# Shaping a nanobody against a bacterial DUF721 protein

A tyrosine, the only aromatic residue on the patch considered here, sits among the hydrophobic and charged side chains of a bacterial DUF721 domain-containing protein. That protein is our target, and the binder is a nanobody.

Target: MKRPYELGTVINKVLRDLHIEKKVYQSQALVVWNEAVGEKISKISKPERVVNGKLFVRVDSPGWRIELIHLKGSIIKRLNTRIGVDAITDIIFI

Starting nanobody: QVQLVETGGGLVQPGGSLRLSCTASGFTVSSRAMTWYRQAPGKQRELVAVITSRGGITNYTDSVRGRFTISRDNTKNMVYLQMNSLKPEDTAVYYCNVFLRSSWGQGTQVTVSS

This is the structural model for those sequences.
Amino acid sequence: MKRPYELGTVINKVLRDLHIEKKVYQSQALVVWNEAVGEKISKISKPERVVNGKLFVRVDSPGWRIELIHLKGSIIKRLNTRIGVDAITDIIFI
Amino acid sequence: QVQLVETGGGLVQPGGSLRLSCTASGFTVSSRAMTWYRQAPGKQRELVAVITSRGGITNYTDSVRGRFTISRDNTKNMVYLQMNSLKPEDTAVYYCNVFLRSSWGQGTQVTVSS
């Protein structure tokens, strides 16, 4: 009983820890947002959450939302460089 | 910037041992899950070993379980792969990486041959 359960428990702990690790990396996008986008953009935007590698960012004005869509690729690169891994795959402006 | 340099590969006879080293800079190895991968000629890169950031829990691919040991030294900021009872099938370029990082170093060649 314990031997098969203990082996499953070790595998489950590894998978759980890797899942937590992934979540921590993705969450770091919230911490580094202001540095990645600079002072001007950080004043009109608010990163709210990360879901499955997608960073959700509230933007105060429609004009800025359009501009930020064009910058999405470069912002993702800056975020991931600061995080140190390829944690963010997309940005959703809301 | 995350940088990882693999060393310690070489030519060894079947049944021999090698210890691979991974020197890290730009982060603390204890703060991240760390991995070893290998790539044999003509094959896809495969995961060999992982050590988790929390608790230092390890896991291995079945073909190396009981023969290989992943570990880390936080004072030197290094990760190791101790490889014992080496087989010709272990011949590959070995890569160290951070979990979820898609950039790869040069790796270190391990050749197991009589």

Every structure, gain, loss and tie below is a computational estimate, not a measurement. Numbering is sequential along each chain, with no antibody scheme. Edits are always to the binder, and each mutant is compared with the working design, the best so far.

## N59D, F99I and S102Y

Problem: The starting nanobody has no reliable pose. What follows from N59D in CDR2, with F99I and S102Y in CDR3?

Solution: The mutant underperforms in silico. It also lacks a dependable pose, so contacts cannot explain why.

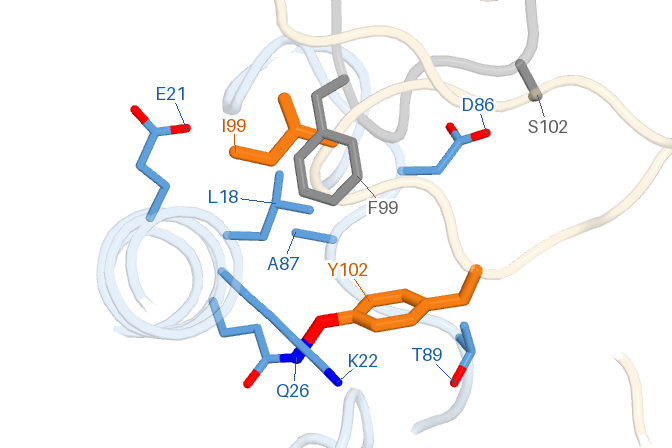
F99I and S102Y near target Leu18, Glu21 and Asp86, with old side chains gray, new ones orange and target residues blue. In every panel, a dashed line is a polar contact in that particular model; some don't hold up in repeat predictions, and the text doesn't count them.

## L100M

Problem: Leu100 in CDR3 has no trustworthy contacts yet. How does L100M fare?

Solution: A predicted gain, carried forward. A pose emerges in which Met100 lies against target Lys22, Tyr25 and Val85 and forms a backbone-to-backbone hydrogen bond with Asp86. Flexible, unbranched methionine may fit between helix and loop better than leucine.

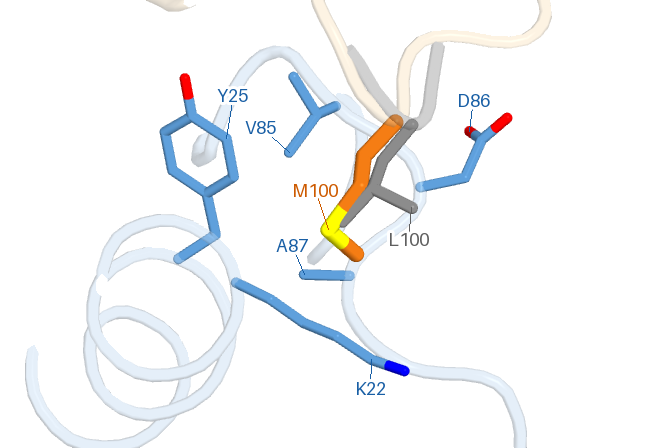
L100M with target Lys22, Tyr25, Val85 and Asp86.

## T52H

Problem: Thr52 in CDR2 rests on target Val14 and Asp17. What does T52H do?

Solution: It brings a large predicted loss, and the pose becomes uncertain. The ring is probably too bulky this close to the helix.

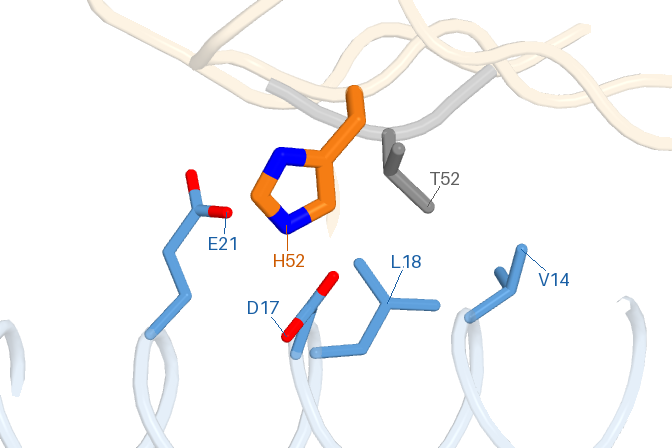
T52H with target Val14 and Asp17.

## S102P

Problem: Ser102 hydrogen-bonds to target Asp86 through both backbone and side chain. What about S102P?

Solution: This mutant underperforms in silico, with no convincing pose. Proline has neither a hydroxyl nor a backbone NH, which likely removes both bonds.

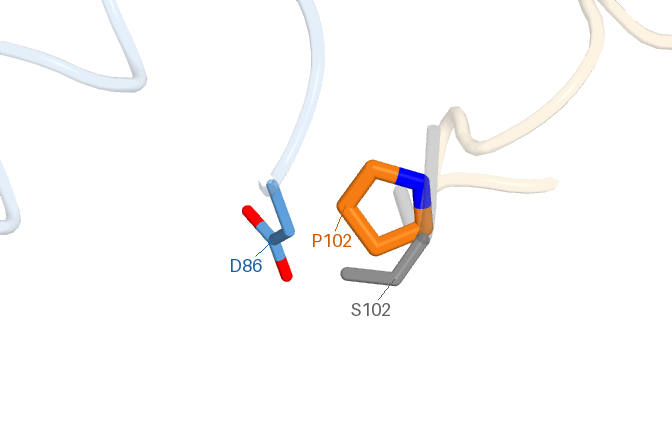
S102P with target Asp86.

## F99L

Problem: Phe99 in CDR3 leans on target Leu18. How does F99L, another hydrophobic residue, compare?

Solution: The predicted loss is large, and no reliable pose remains. Leucine may be unable to fill the space of the broad, flat ring.

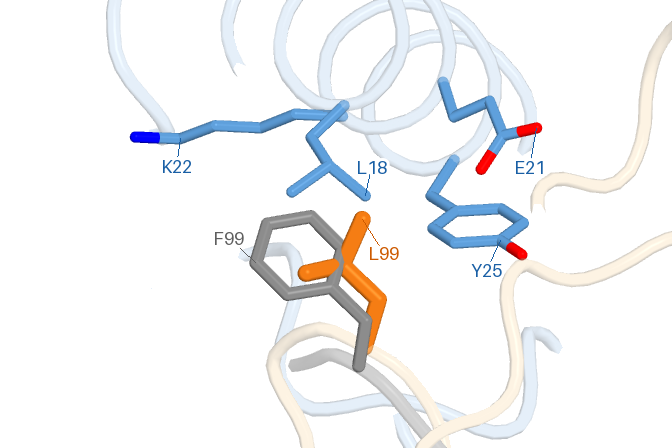
F99L with target Leu18, Glu21 and Lys22.

## A33S

Problem: The backbone of Ala33 in CDR1 hydrogen-bonds to target Glu21. What comes of A33S?

Solution: It outperforms in silico and is kept. Ser33 retains that bond and adds another to Glu21, which Phe99 now touches too. A hydroxyl suits a carboxylate, apparently outweighing the contacts that binder Val50 and Asn59 lose with Leu18 and Val14.

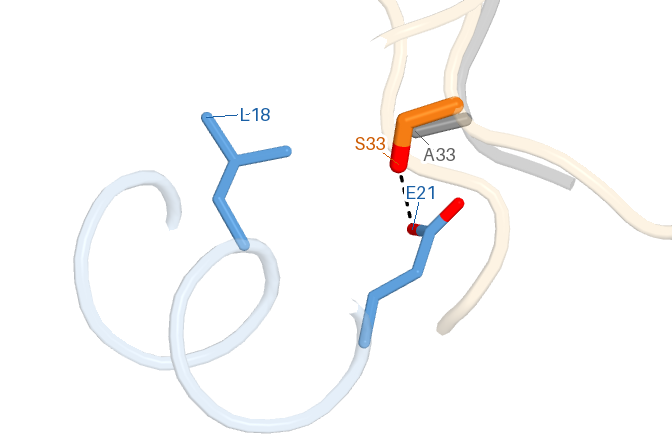
A33S with target Leu18 and Glu21.

## R32Y, R54K and N59D

Problem: Arg32 in CDR1 lies on target Tyr25 and hydrogen-bonds to the Ile83 backbone. In CDR2, Arg54 forms a salt bridge with Asp17, while Asn59 grazes Leu7, Ile11 and Val14. What if R32Y, R54K and N59D come together?

Solution: A predicted loss results. Tyr32 touches Tyr25 and Val85, and Asp59 touches Val14, but Lys54 finds no steady partner. Losing both arginines' polar bonds may be responsible, though no edit is isolated.

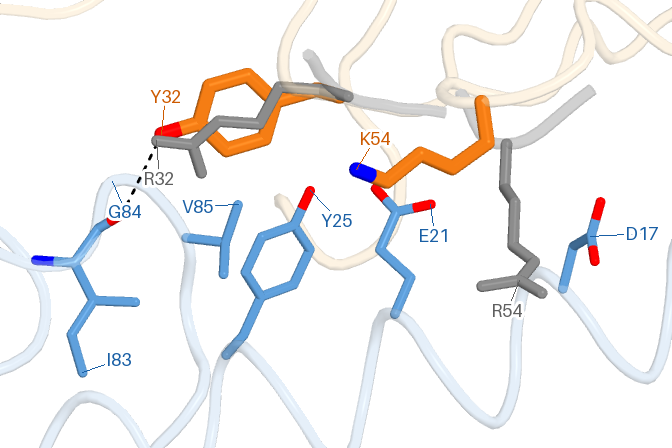
R32Y and R54K with target Asp17, Tyr25 and Ile83.

## S102Y

Problem: Ser102 still makes two hydrogen bonds to target Asp86. How does S102Y do alone?

Solution: The mutant outperforms in silico and becomes the working design. Tyr102 keeps the backbone bond and packs against Asp86, so added surface seems worth more than serine's second bond. Binder Val50 and Asn59 regain their contacts, while Thr52 loses a hydrogen bond to Asp17.

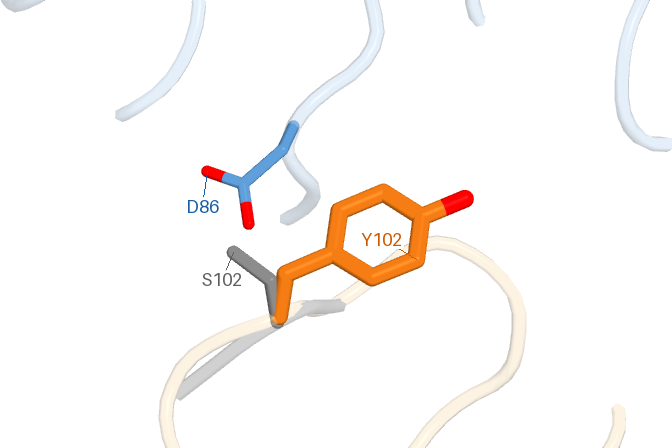
S102Y with target Asp86.

## G55D

Problem: Gly55 in CDR2 has no steady partner. What does G55D change?

Solution: The result is a predicted tie, and the edit is set aside. Asp55 touches target Asp17 and makes a backbone hydrogen bond to it, but repulsion between the two acids may cancel the benefit.

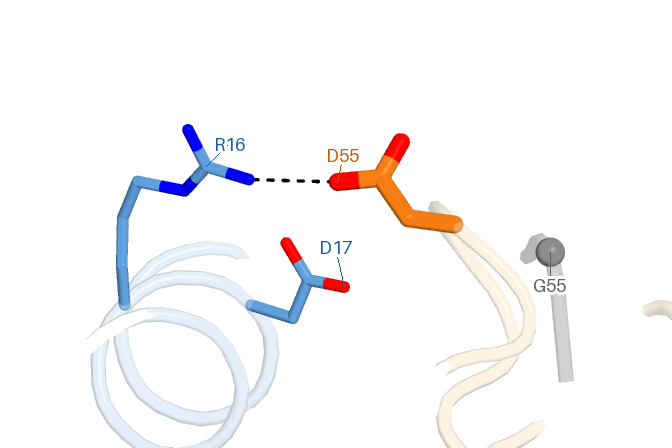
G55D with target Arg16 and Asp17.

## T52W, S53Y and T58N

Problem: In CDR2, Thr52 meets target Val14 and Asp17, Ser53 brushes Glu21, and Thr58 skims Val10 and Val14. What follows from T52W, S53Y and T58N?

Solution: The mutant underperforms badly in silico, with no credible pose. Crowding at position 52 would echo the histidine result, but any of the three could contribute.

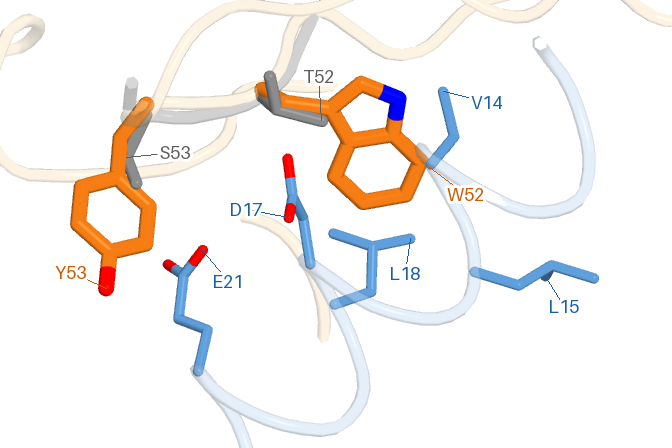
T52W and S53Y, laid onto the earlier design's pose, with target Val14, Asp17 and Glu21.

## T52R

Problem: Thr52 touches target Val14 and the acidic Asp17. How does T52R fare?

Solution: A large predicted loss follows, and the pose is no longer dependable. Arginine's size probably outweighs any attraction to Asp17.

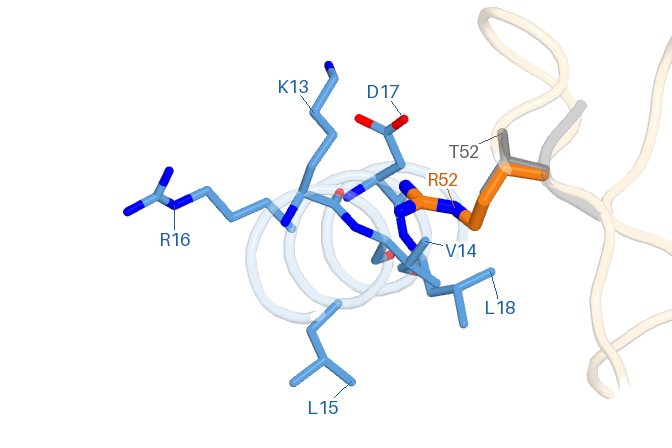
T52R, laid onto the earlier design's pose, with target Val14 and Asp17.

## I57T

Problem: Ile57 in CDR2 sits against target Lys13 and Val14. Does I57T matter?

Solution: It draws level in silico and is not adopted. Thr57 keeps only Val14, suggesting that a smaller branched side chain suffices.

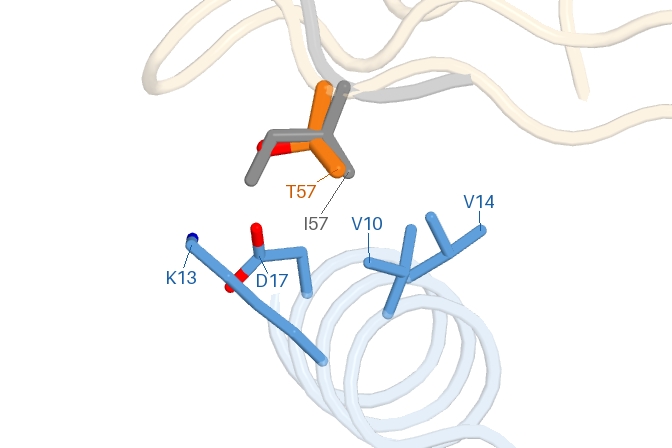
I57T with target Lys13 and Val14.

## T52M

Problem: Thr52 remains against target Val14 and Asp17. What happens with T52M?

Solution: The predicted loss is large. Met52 only grazes Glu21, while binder Ile57 and Arg65 lose contact with Lys13 and Leu7. Even a flexible chain seems too big, as does every replacement tried here.

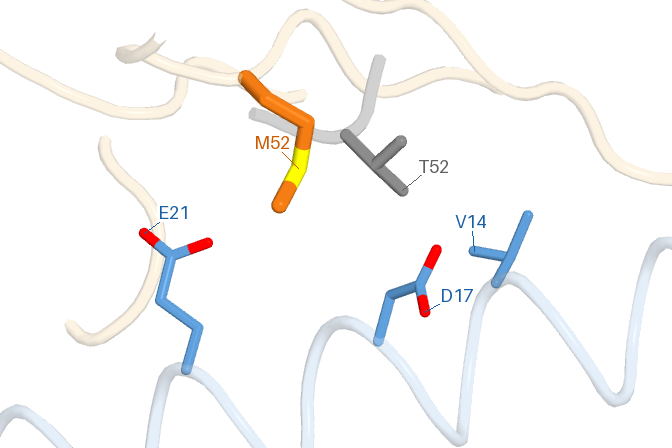
T52M with target Val14, Asp17 and Glu21.

## G55D, I57T and N59L

Problem: Gly55 has no lasting contact, Ile57 touches target Lys13 and Val14, and Asn59 touches Val14. What do G55D, I57T and N59L achieve together?

Solution: They give a predicted gain, and all three are kept. Asp55 forms a salt bridge with Lys13, though still near Asp17. Thr57 holds Val14, and Leu59 covers Ile11 and Val14. Since the first two edits were neutral alone, leucine on this hydrophobic face is a plausible cause, but so is the combination.

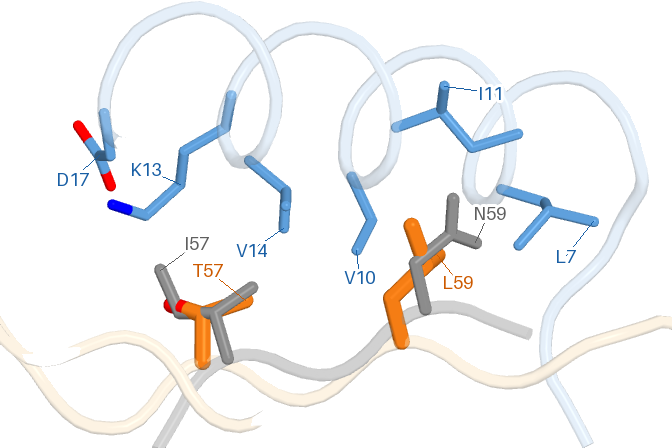
I57T and N59L with target Ile11, Lys13 and Val14.

## R32F, T58D and F99Y

Problem: Arg32 engages target Tyr25 and Ile83, Thr58 just reaches Val10, and Phe99 lies against Leu18, Glu21 and Lys22. What about R32F, T58D and F99Y?

Solution: This mutant underperforms heavily in silico and has no reliable pose. Removing arginine's hydrogen bond or placing polar groups near hydrophobic surface could each hurt, and the effects cannot be separated.

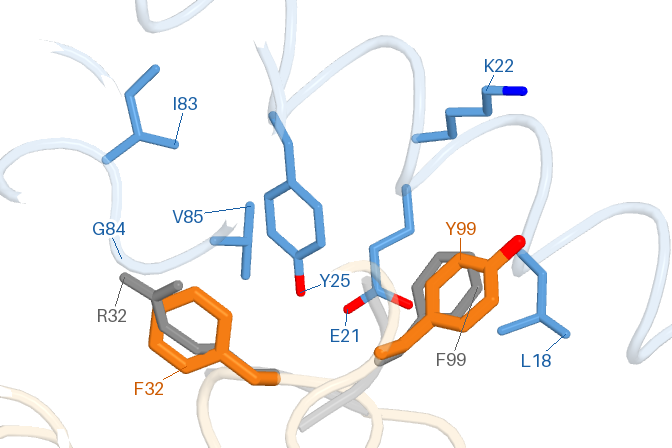
R32F and F99Y with target Leu18, Tyr25 and Ile83.

## Y102D

Problem: Tyr102 packs against target Asp86 and bonds to it through the backbone. What does Y102D do?

Solution: It yields a predicted loss. The backbone bond survives, but the packing goes, and one acid probably makes a poor neighbor for another.

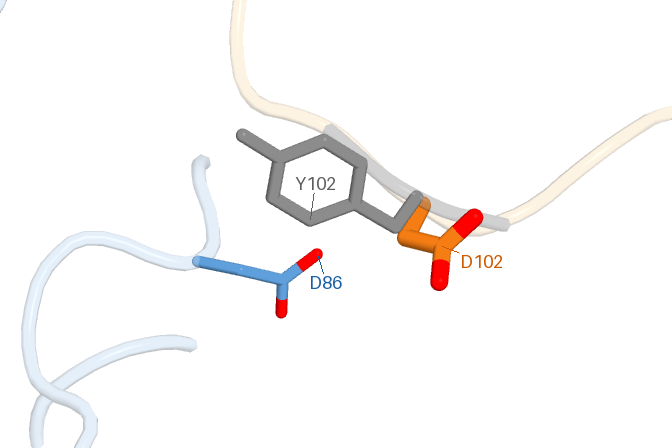
Y102D with target Asp86.

## What the target wants

The best design carries A33S, G55D, I57T, N59L, L100M and S102Y. It far outperforms the start in silico, and its interface is confidently modelled.

Final nanobody: QVQLVETGGGLVQPGGSLRLSCTASGFTVSSRSMTWYRQAPGKQRELVAVITSRDGTTLYTDSVRGRFTISRDNTKNMVYLQMNSLKPEDTAVYYCNVFMRYSWGQGTQVTVSS

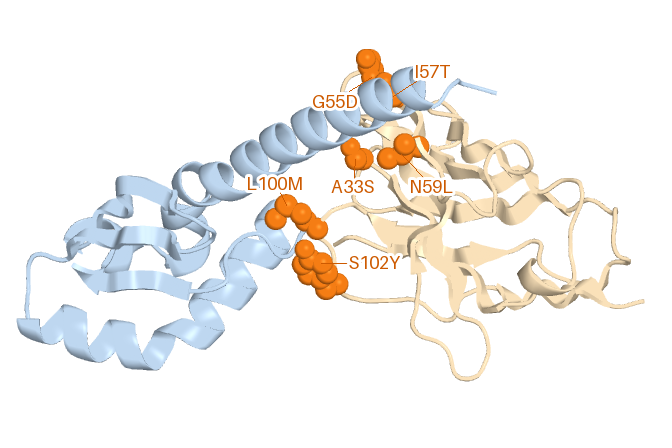
The final complex, target pale blue and binder pale orange, with side chains that differ from the start as orange spheres.

In CDR3, the predictions favor phenylalanine at 99 against target Leu18, Glu21 and Lys22, flexible methionine at 100 between Lys22 and the Val85–Ala87 loop, and tyrosine at 102. The backbones of 100 and 102 both bond to Asp86.

Along the helical face, they favor a small hydroxyl at 33 for target Glu21 and compact threonine at 52 against Val14. With less certainty, they support arginines at 32 and 54, bonding to the Ile83 backbone and Asp17, and the combination of Asp55, Thr57 and Leu59 over target Ile11, Lys13 and Val14.

They disfavor larger side chains at 52, leucine in place of the ring at 99, and proline or aspartate at 102.